Designing a minibinder against a DUF2513 protein

An arginine stands out on one helix of our target, a DUF2513 domain-containing protein from Coriobacteriia. Its charged tip and long hydrocarbon stem sit one turn from a glutamate, beside a largely hydrophobic surface.

The target sequence: MTRDYDTMRTVLAIVAANDGPTSYGDFISVRDEAALKRELARLEADGLIESTIEFQDGSGICLGGEISGLTPEGREFFRLIENDRVWALVSRTLDSAGIDVSYPLLKEVSEEIVKRYVIGFIPDM

The starting minibinder, 88 residues long: MSSKEEKKEKILKELYKALKEIEKNNFKLSPPDKKKIINDLKKIVKKNFKGKKKKKLMKLVERLEKTSDDQILFFQIFLFVLLVPKML

The predicted pose of the binder on its target:
Amino acid sequence: MTRDYDTMRTVLAIVAANDGPTSYGDFISVRDEAALKRELARLEADGLIESTIEFQDGSGICLGGEISGLTPEGREFFRLIENDRVWALVSRTLDSAGIDVSYPLLKEVSEEIVKRYVIGFIPDM
Amino acid sequence: MSSKEEKKEKILKELYKALKEIEKNNFKLSPPDKKKIINDLKKIVKKNFKGKKKKKLMKLVERLEKTSDDQILFFQIFLFVLLVPKML
């Protein structure tokens, strides 16, 4: 299943905005629950969030747990993509390519877009 | 001298040329210039890859061919630059 990049960023943004732990209920704004669960698992596997959230096999009911926060790596990555103009280019680049990329590649693409945005290579418009 | 390392360097040089050409034109490519870049990328893939890797990279090139926004095209070629050496 191809990564849902907008759901991924929304999760990171919600976790970053909380002063303390994030519960599963804090993601009620994420309408696609299947995408939410997949991206939560992927973000934890990539080492971007620290989570103890668990789901019951079969039913998918949340059993509890919490996200204690972004990891240092997760905070660094969110800093790259929190700008909406940067994010538009990142998400369009990846969606248009039609392939799923690993987190290290996602980060490298994001870093290049930020670099070029900062030096005025990409129009501010 | 490692022949695998030399192959990676030559391929990266060709890919980086494509990126610089797009930059030089302020992200405005004439249809012939875009066609040339796309054809050069196809040559790199066909020459250096087989099987599933070739199929994956050719799908990317086909999507580049259909990309009308030249800024997006630039970053998709940059993604190519990152992927190609890892797949060799």

All structures and binding changes here are computed, and none has been confirmed by measurement.

That arginine is R116, and it starts out paired with binder E23. The binder's fourth helix supplies most of the interface, lying against the target helices that carry T93 and V109. Mutations are always in the binder, and each trial builds on the best design so far.

Trial 1 changes F to Y at position 74 and Q to L at position 76, both in the fourth helix. This variant is predicted to bind more strongly than the starting design. Tyrosine keeps the ring against target R116 and adds hydrogen bonds to it and E112. Leucine extends the glutamine's contact with target T93 to S96 and A97, small residues that may suit a nonpolar neighbor. Either mutation could be responsible, and both carry forward.

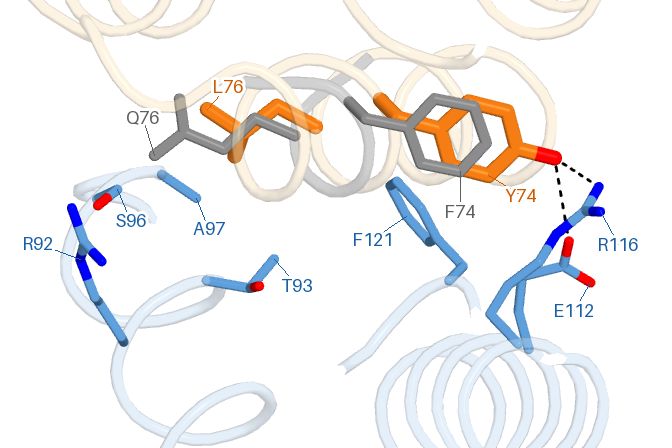
Q to L at 76 and F to Y at 74, with old side chains gray, new ones orange, and target residues including T93, E112 and R116 blue. The close-ups each come from a single predicted structure, whose polar contacts are dashed; the text follows the consensus of the predictions, so the two can differ.

Trial 2 changes F to L at position 27, F to H at 78 and L to W at 82. In this binder, the combination is predicted to reduce binding sharply. No reliable complex emerges. Polar histidine may suit target V109 poorly, or tryptophan may crowd target L105 and E108.

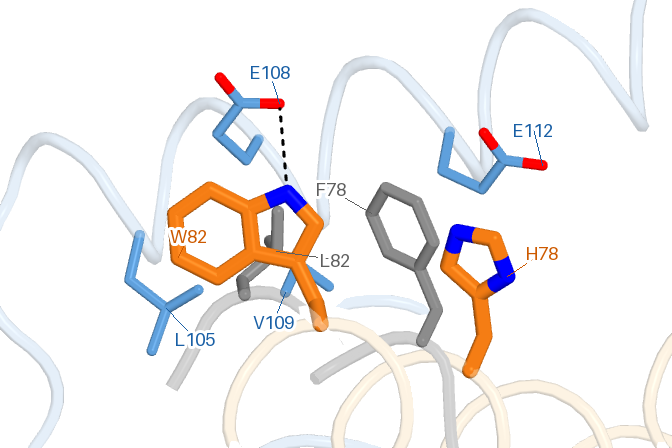
L to W at 82 and F to H at 78, with target L105, E108, V109 and E112.

Trial 3 changes F to M at position 27, L to F at 79 and L to A at 82. The variant is expected to lose much of its affinity. Binder F79 reaches more of the hydrophobic surface around target V101, but A82 only grazes target L105 and E108, and M27 hardly reaches target F121. Those losses may outweigh the gain.

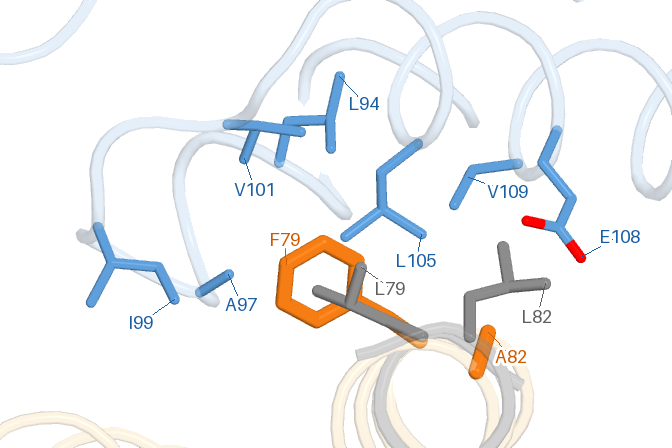
L to F at 79 and L to A at 82, with target V101, L105 and E108.

Trial 4 changes Q to D at position 71, I to V at 72 and F to N at 75. In the prediction, this form performs far worse than the best design so far. Binder D71 gains a salt bridge to target R116, while binder E23 and Y74 lose their bonds to it. Valine only brushes target R92 and T93. Asparagine hydrogen-bonds to target T93 but gives up the ring's contacts with E112, R116 and I122, probably a poor exchange.

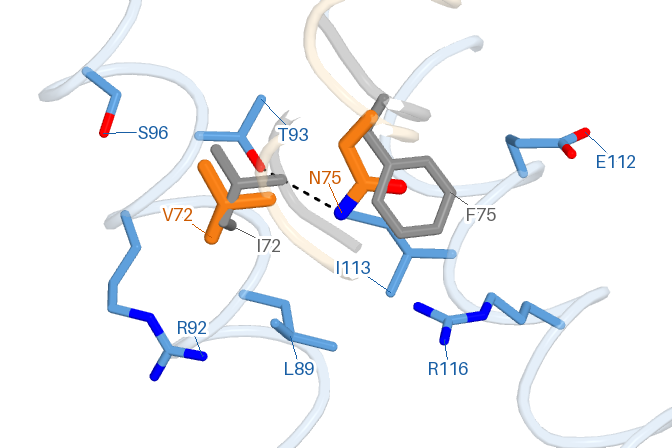
F to N at 75 and I to V at 72, with target R92, T93, I113 and R116.

Trial 5 changes P to K at position 32, R to N at 63 and K to E at 86. This variant is expected to bind more strongly than the best design so far. In the third helix, the shorter N63 hydrogen-bonds to the target backbone at A97, replacing arginine's bonds at D95 and S96. Binder K56 and K59 gain backbone bonds to target D100 and G98, suggesting a better fit along that loop. Position 32 has no lasting target contact before or after, and position 86 still touches target L105. All three mutations carry forward, sharing the credit.

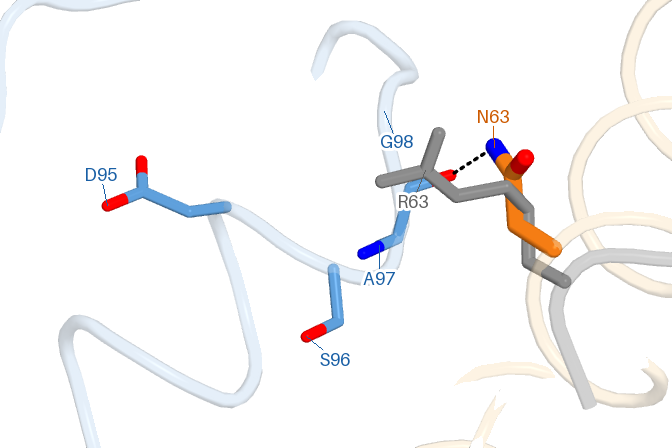
R to N at 63, with target D95, S96, A97 and G98.

Trial 6 changes F to D at position 27, I to L at 72 and L to E at 76. Together they greatly reduce predicted binding. The binder cannot be placed with confidence, but burying a carboxylate where leucine met target T93, S96 and A97 would plausibly be costly.

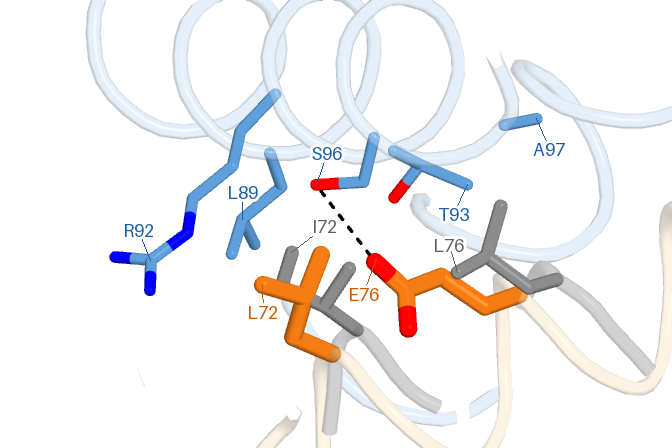
I to L at 72 and L to E at 76, with target L89, T93 and A97.

Trial 7 changes D to L at position 69, I to M at 72 and L to M at 76. The variant is predicted to lose a great deal of affinity. Loop position 69 gives up its salt bridge to target R92, and neither flexible methionine settles against the helix carrying target T93. Hydrophobicity alone seems insufficient here.

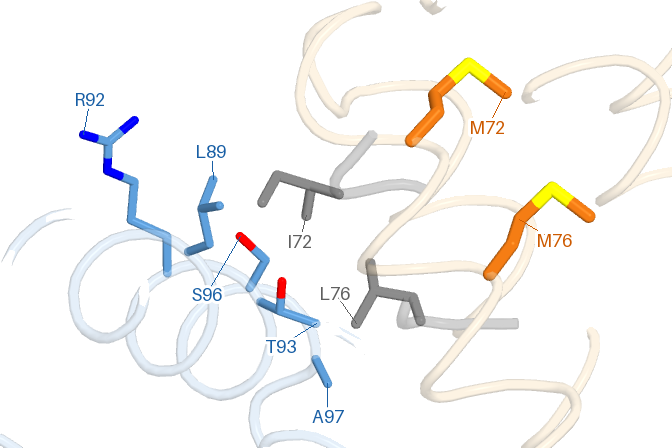
I to M at 72 and L to M at 76, with target R92, T93 and S96.

Trial 8 changes E to P at position 23 and E to D at 86. As modelled, this form performs worse than the best design so far. Proline, an awkward residue for the binder's first helix, loses the salt bridge to target R116 and the contact with F121. The shorter aspartate scarcely reaches target L105.

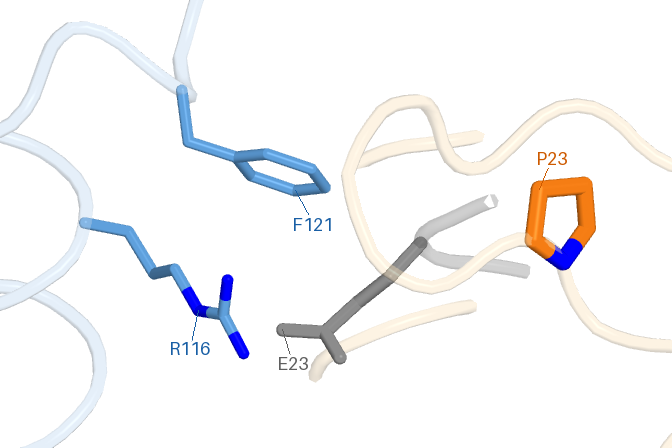
E to P at 23, with target R116 and F121.

Trial 9 changes F to G at position 27 and Q to E at 71. This variant is predicted to bind on par with the best design so far, and it is not carried forward. Glycine loses the binder loop's contact with target F121, while glutamate leaves target I122 for L89 and a salt bridge to R92. Either the ring matters little or the new charge pair compensates.

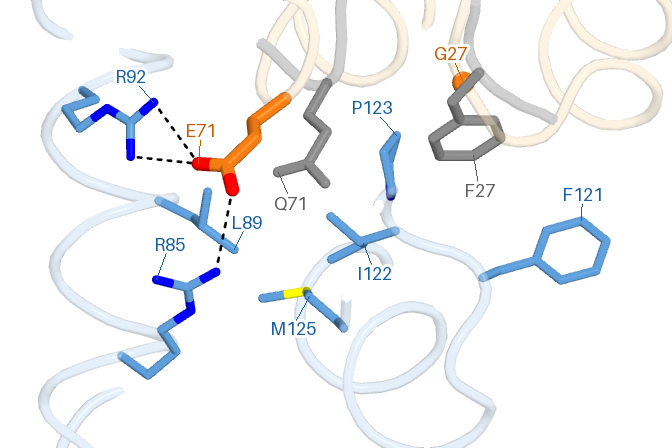
Q to E at 71 and F to G at 27, with target L89, R92, F121 and I122.

Trial 10 changes L to Y at position 82 and L to F at 83. The pair cuts computed binding severely, leaving no trustworthy structure to inspect. Both leucines rested against target L105, where two aromatic rings may fit poorly.

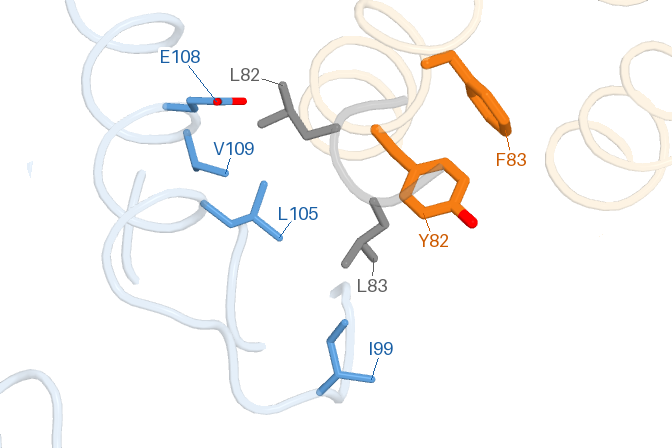
L to Y at 82 and L to F at 83, with target L105 and E108.

Trial 11 changes L to A at position 60 and L to R at 82. The variant is expected to lose affinity. Arginine keeps leucine's contacts and adds a salt bridge to target E108. Alanine, however, only skims target A97 and I99, and the bonds from binder K56 and K59 to the target loop disappear. Binder L60 may help hold that region together.

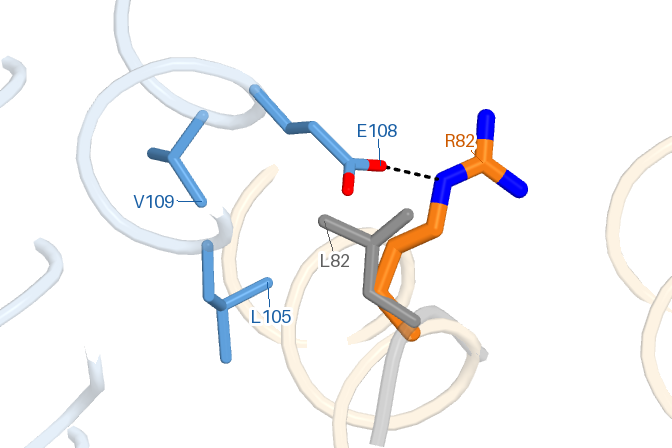
L to R at 82, with target L105, E108 and V109.

Trial 12 changes K to Q at position 59, F to L at 78 and L to F at 82. This form is predicted to perform far worse than the best design so far. Glutamine loses the backbone bond to target G98, and contact with target V109 passes from position 78 to 82. The binder shifts, losing contacts with target F121 and D100, so the ring and the leucine may not be interchangeable.

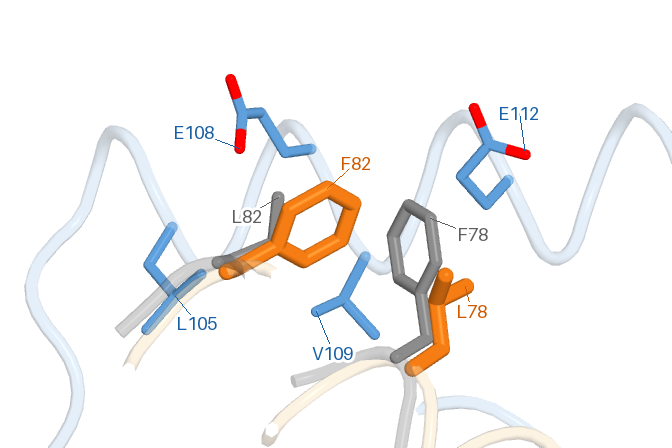
L to F at 82 and F to L at 78, with target L105, V109 and E112.

Trial 13 changes F to R at position 27, L to F at 60 and L to V at 79. This variant is expected to bind far more weakly. Valine may be too short to reach target V101 and V109 as leucine did, but without a dependable structure the cause stays open.

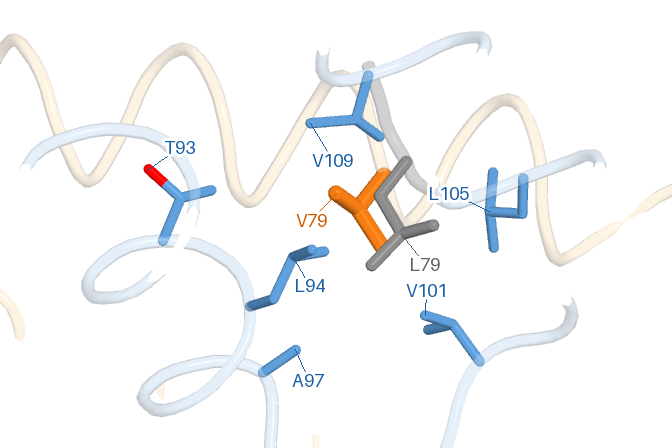
L to V at 79, with target V101 and V109.

Trial 14 changes Y to T at position 74 and E to M at 86. These mutations strongly reduce predicted binding. Methionine still touches target L105, but threonine, apparently too short, loses tyrosine's hydrogen bonds to target E112 and R116. The binder moves, and its E23 lets go of target R116 and F121.

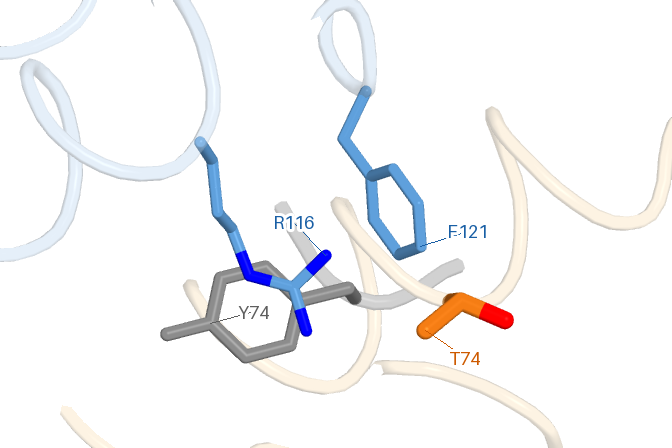
Y to T at 74, with target R116 and F121 and the old binder laid onto the new pose.

Trial 15 changes Y to F at position 74 and L to I at 76. The variant is expected to lose much of its affinity, and its placement is uncertain. Phenylalanine lacks the hydroxyl that bonded to target E112 and R116. Yet the starting design docked with F74, so isoleucine's different branching beside target T93 is also suspect.

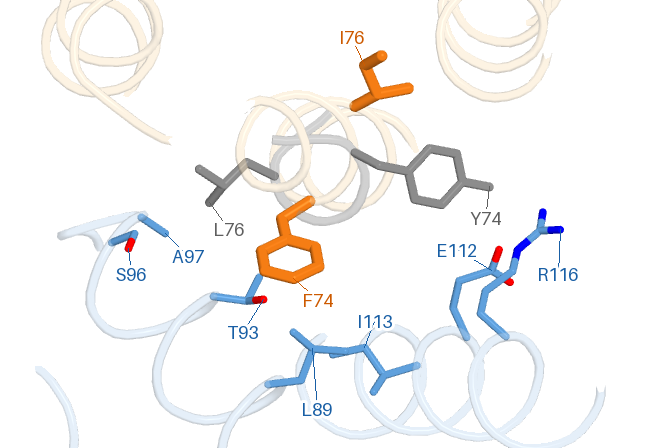
Y to F at 74 and L to I at 76, laid onto the earlier pose, with target T93, E112 and R116.

Trial 16 changes E to R at position 23 and F to Y at 27. By computation, this form performs far worse than the best design so far. No clear binding arrangement appears, but putting a positive charge opposite target R116 could turn attraction into repulsion.

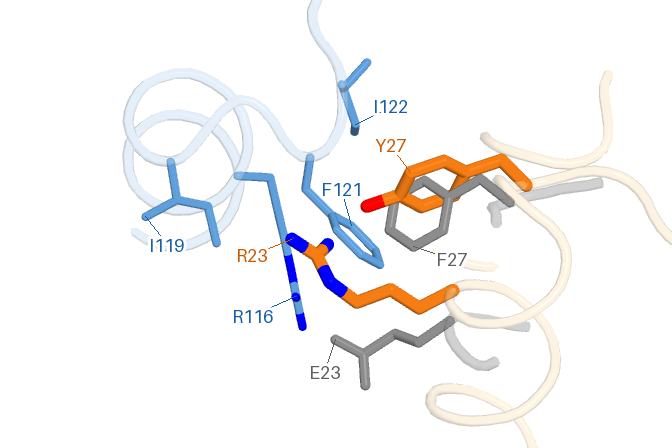
E to R at 23 and F to Y at 27, laid onto the earlier pose, with target R116 and F121.

Trial 17 changes F to L at position 75 and L to Y at 76. This variant is predicted to show much weaker binding, and it yields no convincing complex. Leucine may underfill the ring's place between target T93 and I113, while tyrosine may crowd target S96 and A97.

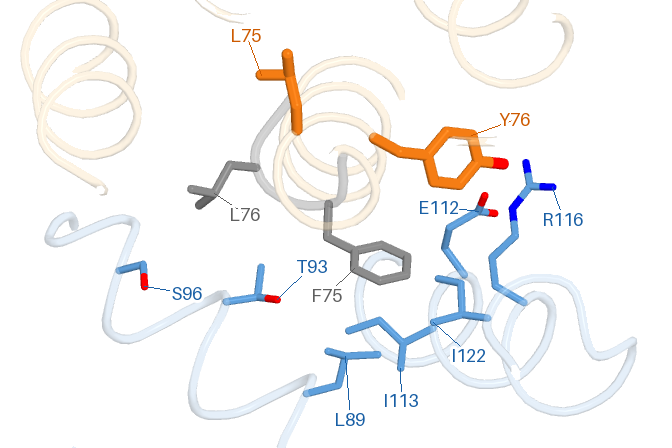
F to L at 75 and L to Y at 76, laid onto the earlier pose, with target T93, S96 and I113.

The best design overall comes from trial 5. It carries K32, N63, Y74, L76 and E86, and is predicted to bind far better than the start, with a confidently modelled interface.

Its sequence: MSSKEEKKEKILKELYKALKEIEKNNFKLSPKDKKKIINDLKKIVKKNFKGKKKKKLMKLVENLEKTSDDQILYFLIFLFVLLVPEML

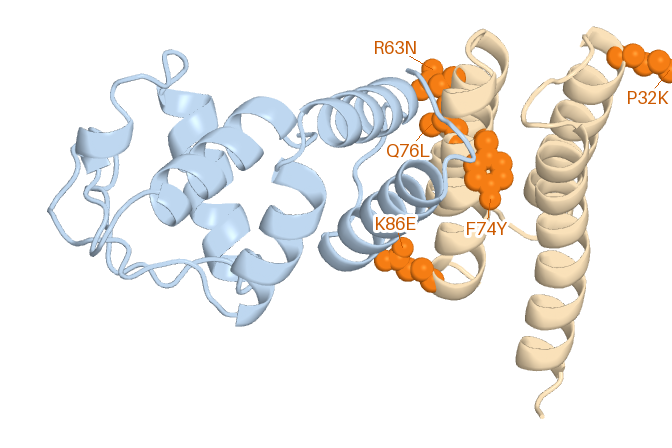
The final complex, with the target pale blue, the binder pale orange and side chains that differ from the start as orange spheres.

Against this target, the predictions favor a closely fitted hydrophobic face on the binder's fourth helix. Aliphatic I72 and L76 flank target T93, aromatic F75 and F78 cover target I113 and V109, and leucines at 79, 82 and 83 meet the patch around target V101 and L105. Because the mutations came in groups, each individual preference is an inference.

Around that face, the predictions favor well-placed polar partners: glutamate at 23 for target R116, tyrosine at 74 for target E112 and R116, and aspartate at 69 for target R92. On the third helix, K56, K59 and N63 bond to the target backbone between A97 and D100, with L60 providing nonpolar support. Binder positions 27 and 71 look more negotiable, at least together.

The predictions argue against shrinking binder positions 60, 74 or 75, reversing the charge at 23, replacing leucine at 76, or putting aromatic rings at 82. They also caution against adding a salt bridge while giving up packing elsewhere.